Biochemist: A leucine, the last of three in a row on one strand, lies in the middle of the site on our target, a bacterial UPF0235 protein.

The target sequence is: MAIPTWLRECADGVEVFIYVQPGAKKTELAGDHDGALKLRINAPPVDGKANAAVIAFLADRCGVSKGKVLLLSGDTARRKRLQVIGITAASVVKQLAR

The starting nanobody is: EVQLVESGGGLVQPGGSLRLSCAASGFSFEYFYMSWVRQAPGKGLEWIGRILTGGSTSYNPSLKSLVTISRDNSKNTLYLQMNSLRAEDTATYYCAKLSESGDPYSLSRSDYYWGQGTTVTVSS

Numbering each chain sequentially, with no antibody scheme, how do they meet?

Structural biologist: The structures and all effects on binding are computed from a model's assessment of the interface, not measured. Your leucine is Leu72, covered by binder Phe32 and Tyr33 in CDR1 and Leu98 in CDR3. Binder Tyr31 lies between that strand and a helix, and Ser28 reaches target Asp75. Elsewhere, target Asp12 forms a salt bridge with binder Arg50 and a hydrogen bond with binder Tyr105.

Biochemist: What happens with S28V and Y31W in CDR1?

Structural biologist: The modelled interface deteriorates sharply. Ser28 hydrogen-bonds to target Asp75 through both backbone and side chain, while Tyr31 bonds to the backbone of target Gly48 and rests against Asn51, Ala52, Ile55 and Leu71. The mutant cannot be placed reliably, so its contacts are unknown. Both hydroxyls are gone and tryptophan adds bulk, so either substitution could be responsible.

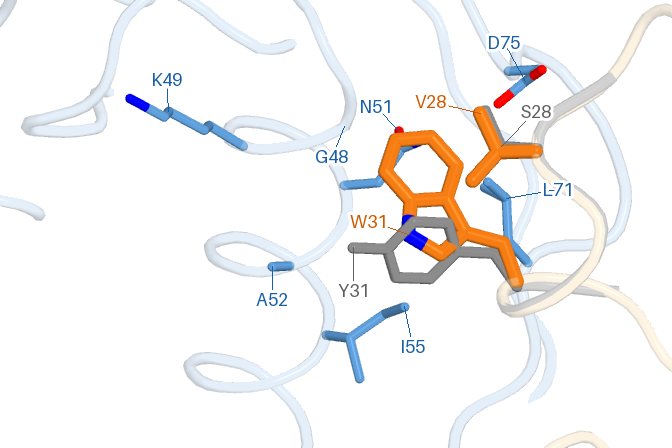
S28V and Y31W are overlaid on the earlier pose near target Gly48, Asn51, Ile55 and Asp75, with old side chains gray, new ones orange and target residues blue. The close-ups each come from a single predicted structure, whose polar contacts are dashed; the discussion ignores those that don't recur across predictions.

Biochemist: And Y31T with F32R, in the same loop?

Structural biologist: Again the modelled interface deteriorates greatly, with no dependable pose. Phe32 normally lies against target Leu71, Leu72 and Asp75. A short polar residue and a charged one probably cover the leucines poorly compared with two aromatic rings. The starting sequence remains the working design.

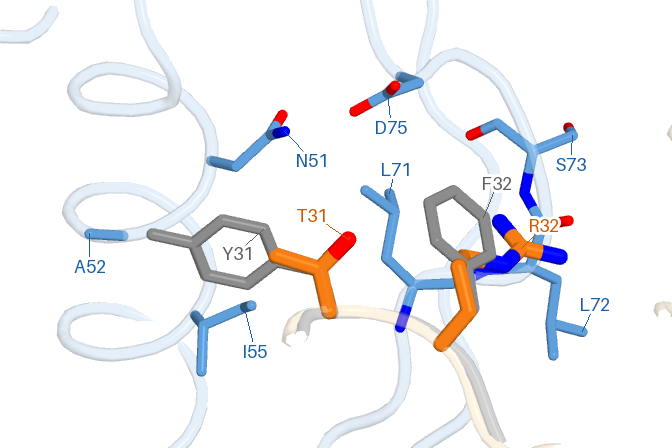
Y31T and F32R are overlaid on the earlier pose beside target Ile55, Leu71, Leu72 and Asp75.

Biochemist: What about Y33F, one position along?

Structural biologist: The modelled interface improves. Either ring touches target Leu72, so the contacts alone do not explain it. My inference is that a hydroxyl is costly to bury beside leucines. Phe33 enters the working design.

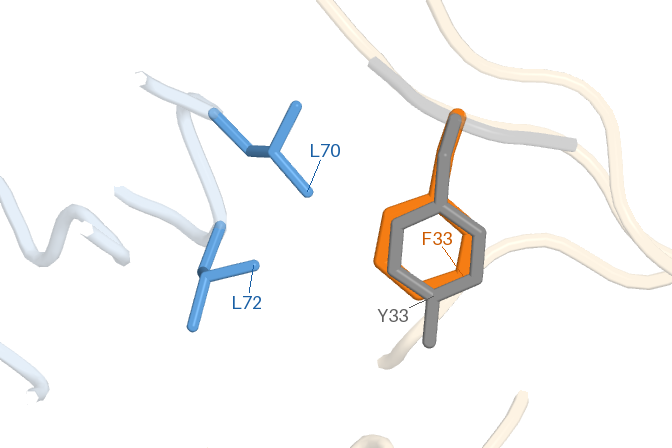
Y33F is shown with target Leu70 and Leu72.

Biochemist: How does T53P in CDR2 fare together with S99F in CDR3?

Structural biologist: This pair improves the modelled interface, and both are kept. Thr53 has no consistent partner, whereas Pro53 sits against target Leu70. Ser99 grazes target Leu72 and Arg81, and Phe99 only grazes Leu72.

Their neighbours adjust too. Binder Phe33 now reaches Leu70, binder Pro104 meets Leu72, and Tyr31 gains a backbone-to-backbone hydrogen bond with target Leu71. In exchange, binder Leu52 leaves Leu70, and binder Glu100 loses a backbone hydrogen bond to target Ser73. The fit along the leucine strand seems closer, but neither substitution can be credited alone.

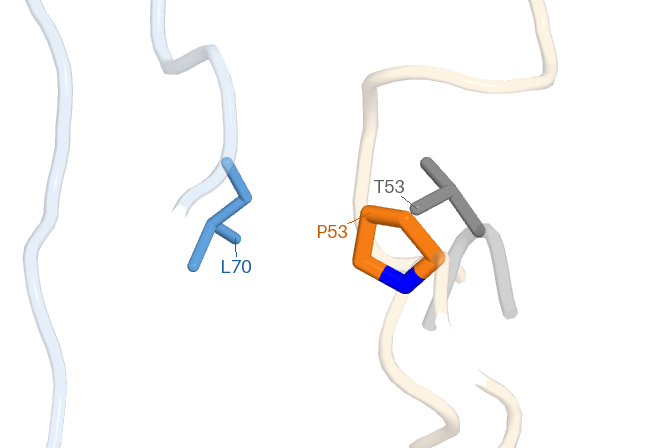
T53P is shown beside target Leu70.

Biochemist: What does F32W do in CDR1?

Structural biologist: It makes the modelled interface deteriorate severely. No credible arrangement emerges to replace the packing of Phe32 against target Leu71, Leu72 and Asp75. Being aromatic is apparently not enough, and the larger indole may not fit.

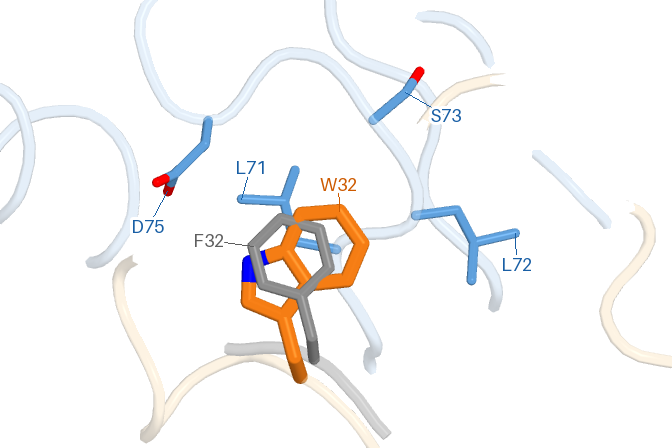
F32W is shown among target Leu71, Leu72, Ser73 and Asp75.

Biochemist: Suppose F33Y restores the tyrosine in this newer background?

Structural biologist: The modelled interface deteriorates markedly. Phe33 touches both target Leu70 and Leu72, but tyrosine keeps only Leu72. Binder Leu52 returns to Leu70, and Pro104 loses Leu72. The comparison now favors phenylalanine in two backgrounds, supporting the idea that this greasy patch accommodates a hydroxyl poorly.

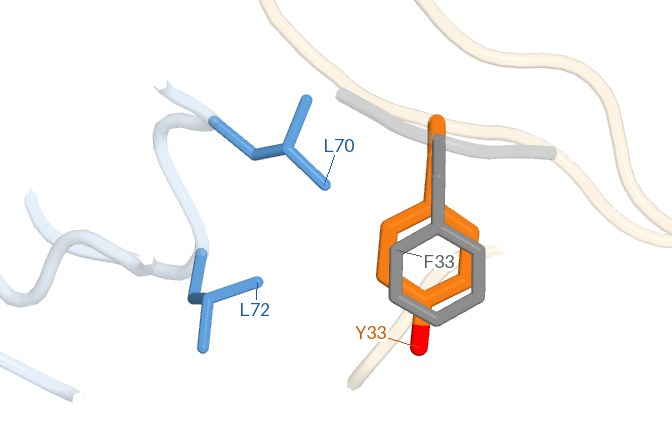
F33Y is shown against target Leu70 and Leu72.

Biochemist: And P53Q in CDR2?

Structural biologist: There is a large deterioration in the modelled interface. Glutamine still touches target Leu70 and even adds a hydrogen bond to the backbone of Val69. However, binder Leu52 replaces Phe33 on Leu70, and Pro104 comes off Leu72. Proline's rigidity may support the surrounding packing, which an extra hydrogen bond need not make up for. Pro53 stays.

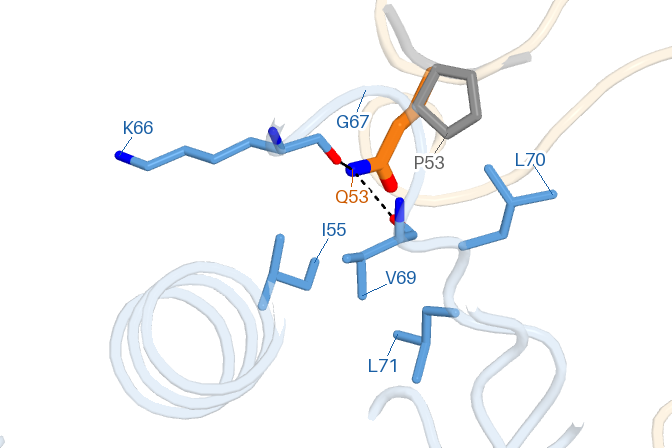
P53Q is shown near target Gly67, Val69, Leu70 and Leu71.

Biochemist: What comes of G102S and D103N in CDR3?

Structural biologist: With these, the modelled interface improves, and both join the working design. Ser102 keeps the backbone hydrogen bond that glycine makes to target Arg81, and Asn103 only brushes Arg81, as aspartate does. Binder Leu98 loses its contact with Leu72. None of that explains the gain. Serine might restrain the loop, or removing a negative charge might help near target Glu15, but the two effects cannot be separated.

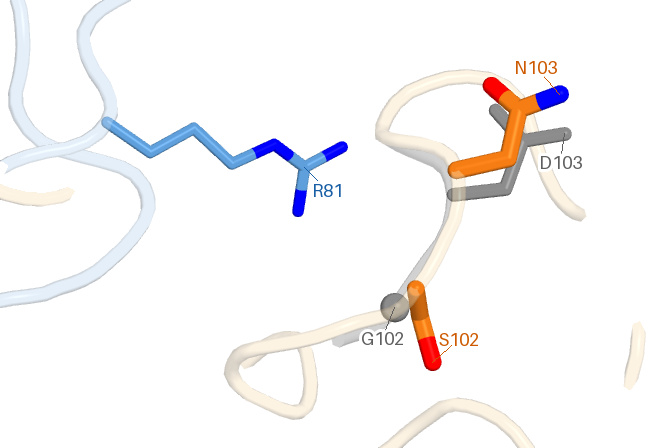
G102S and D103N are shown with target Arg81.

Biochemist: How does F32R behave on its own?

Structural biologist: The modelled interface deteriorates drastically, and the mutant has no trustworthy placement. Target Asp75 might look like a partner for arginine, but Phe32 also covers Leu71 and Leu72. A flexible, charged chain is probably a poor replacement for a compact ring there.

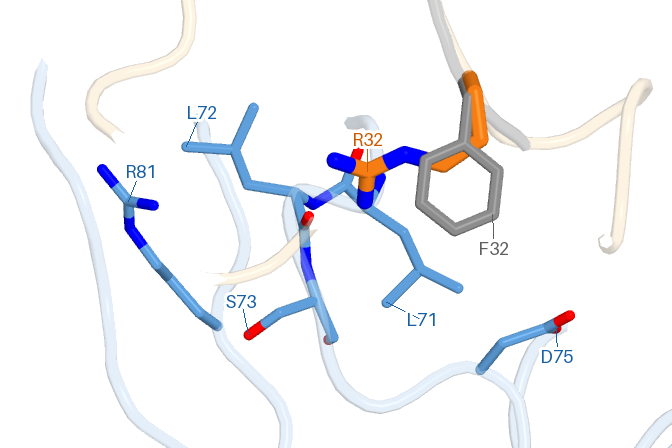
F32R is overlaid on the earlier pose near target Leu71, Leu72 and Asp75.

Biochemist: What about S28R in CDR1 with E100W in CDR3?

Structural biologist: The modelled interface deteriorates steeply, leaving no pose to interpret. In the working design, Ser28 bonds to target Asp75, while Glu100 lies against target Ser73 and bonds through its backbone to Arg81. Both replacements are larger, so crowding at either position is plausible.

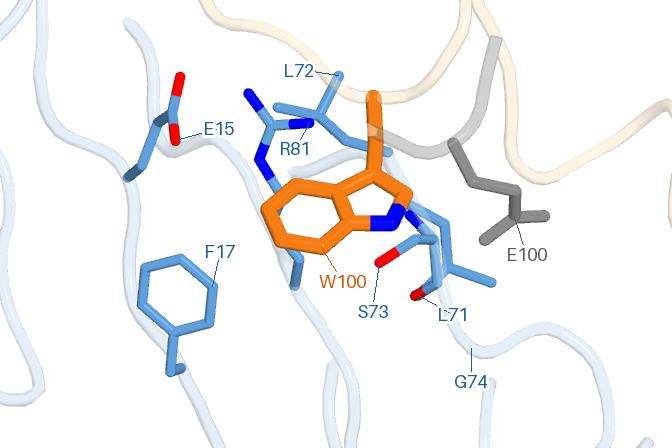
E100W is overlaid on the earlier pose beside target Leu72, Ser73, Gly74 and Arg81.

Biochemist: And P104L, further along CDR3?

Structural biologist: That mutant's modelled interface deteriorates substantially. Leucine touches target Leu72 just as proline does, but the adjacent binder Tyr105 loses its packing against target Asp12 and its hydrogen bond to Gln83, gaining one to the backbone of Ala11. Proline likely shapes the loop so that the tyrosine is properly presented.

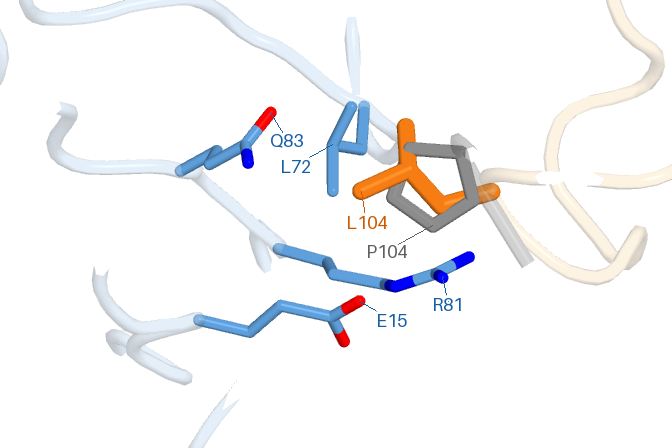
P104L is shown with target Glu15, Leu72, Arg81 and Gln83.

Biochemist: What is the effect of N103T next door?

Structural biologist: The modelled interface deteriorates, though less severely. Either residue only skims target Arg81. Once more the change shows at Tyr105, which gains packing against target Gln83 but loses it against Cys10 and Ala11, along with its hydrogen bond to the Asp12 backbone. Threonine branches close to the backbone and may bend the loop differently. Asn103 is retained.

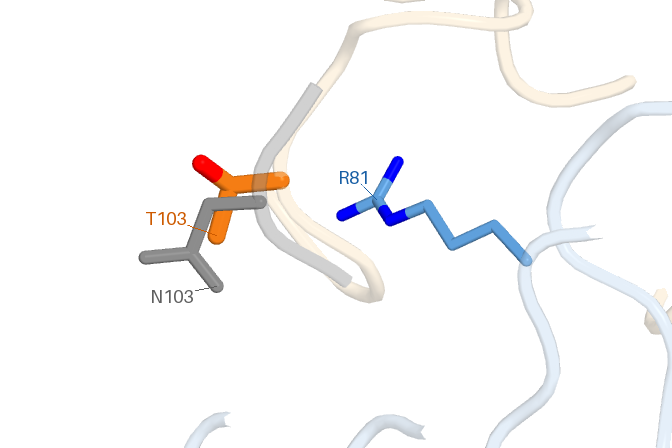
N103T is shown beside target Arg81.

Biochemist: How about N103D combined with Y105D?

Structural biologist: The modelled interface deteriorates heavily. Tyr105 spans target Cys10, Ala11 and Asp12 and hydrogen-bonds to Asp12 and Gln83. Aspartate there only touches Ala11 and bonds to its backbone. Binder Pro104 gains contact with target Glu15, but Asp103 puts a like charge near that glutamate. Losing the ring and bringing acids toward an acidic surface could both contribute.

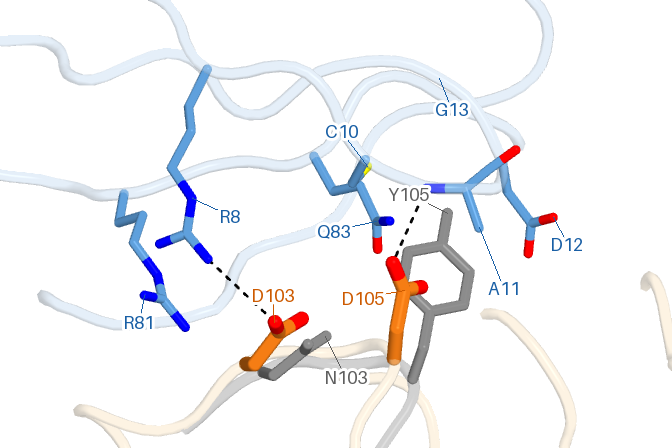
N103D and Y105D are shown with target Cys10, Ala11, Asp12, Arg81 and Gln83.

Biochemist: What happens with F32A in CDR1 and Y105S in CDR3?

Structural biologist: A major deterioration of the modelled interface follows, without a convincing pose. Alanine presumably leaves target Leu71 and Leu72 less covered, and serine keeps a hydroxyl but lacks tyrosine's reach toward Asp12 and Gln83. This pair cannot tell us how much each loss matters.

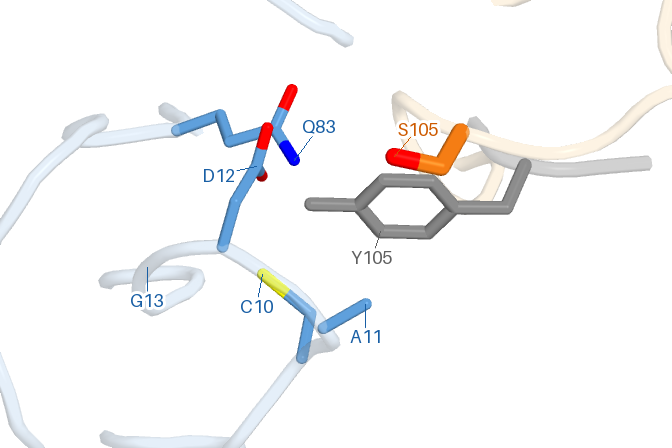
Y105S is overlaid on the earlier pose near target Cys10, Ala11, Asp12 and Gln83.

Biochemist: And F32T paired with E100W?

Structural biologist: Here too the modelled interface deteriorates greatly, and the new contacts cannot be assigned. Threonine removes the ring from the target leucines, while tryptophan adds bulk where Glu100 meets target Ser73. Since other substitutions at Phe32 are damaging by themselves, we cannot conclude that Glu100 is essential.

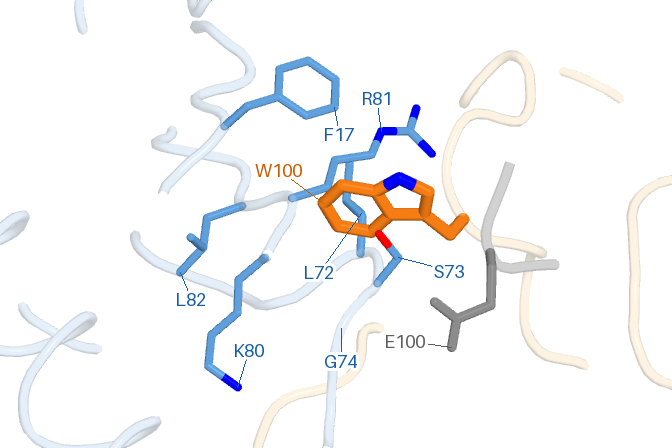
E100W is overlaid on the earlier pose among target Phe17, Ser73, Gly74 and Arg81.

Biochemist: What do G54E in CDR2 and S102L in CDR3 give?

Structural biologist: The modelled interface deteriorates by a wide margin, with no reliable placement. Gly54 lightly touches target Gly67, and Ser102 bonds through its backbone to target Arg81. Larger side chains might crowd the target or distort either loop, but those sparse contacts do not settle it. Neither substitution is kept.

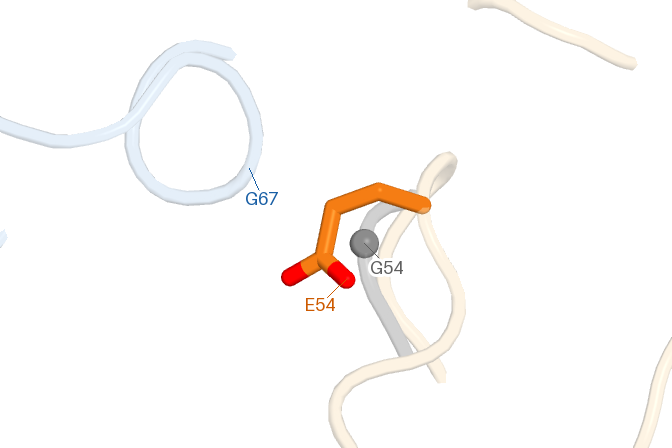
G54E is shown near target Gly67.

Biochemist: Which design comes out best overall?

Structural biologist: The working design carrying Y33F, T53P, S99F, G102S and D103N. Its modelled interface improves greatly over the start and is predicted with confidence.

Its sequence is: EVQLVESGGGLVQPGGSLRLSCAASGFSFEYFFMSWVRQAPGKGLEWIGRILPGGSTSYNPSLKSLVTISRDNSKNTLYLQMNSLRAEDTATYYCAKLFESSNPYSLSRSDYYWGQGTTVTVSS

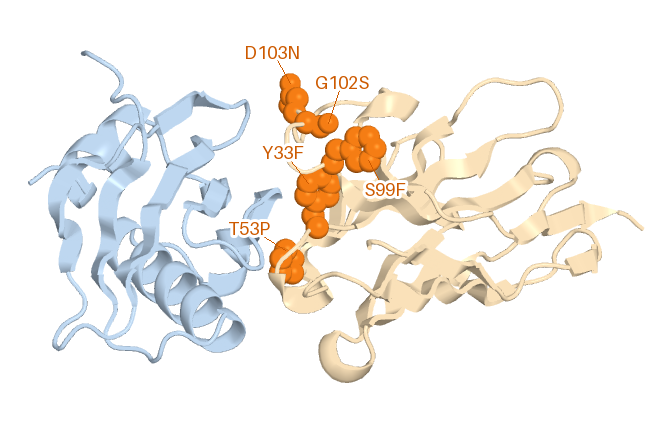
The whole final complex shows the target in pale blue and the binder in pale orange, with side chains that differ from the start as orange spheres.

Biochemist: So what does this target want from a binder?

Structural biologist: The predictions favor closely fitted, nonpolar cover for target Leu70, Leu71 and Leu72, supplied by binder Phe32, Phe33, Pro53 and Pro104. Single substitutions support each of those choices. Binder Tyr31 extends the cover to the helix and pairs its backbone with Leu71.

Around that core, the favored design has polar partners: binder Ser28 for target Asp75, Arg50 for Asp12, the backbones of Glu100 and Ser102 for Arg81, and Tyr105, with its long aromatic reach, for Asp12 and Gln83. Those assignments are less certain, resting on contacts and paired substitutions. At binder position 103, asparagine is preferred to threonine.

The predictions argue against tryptophan or arginine at binder position 32, a hydroxyl on the ring at 33, and trading the prolines for more flexible residues. More tentatively, they discourage extra bulk at the rim and acidic side chains facing target Asp12 and Glu15.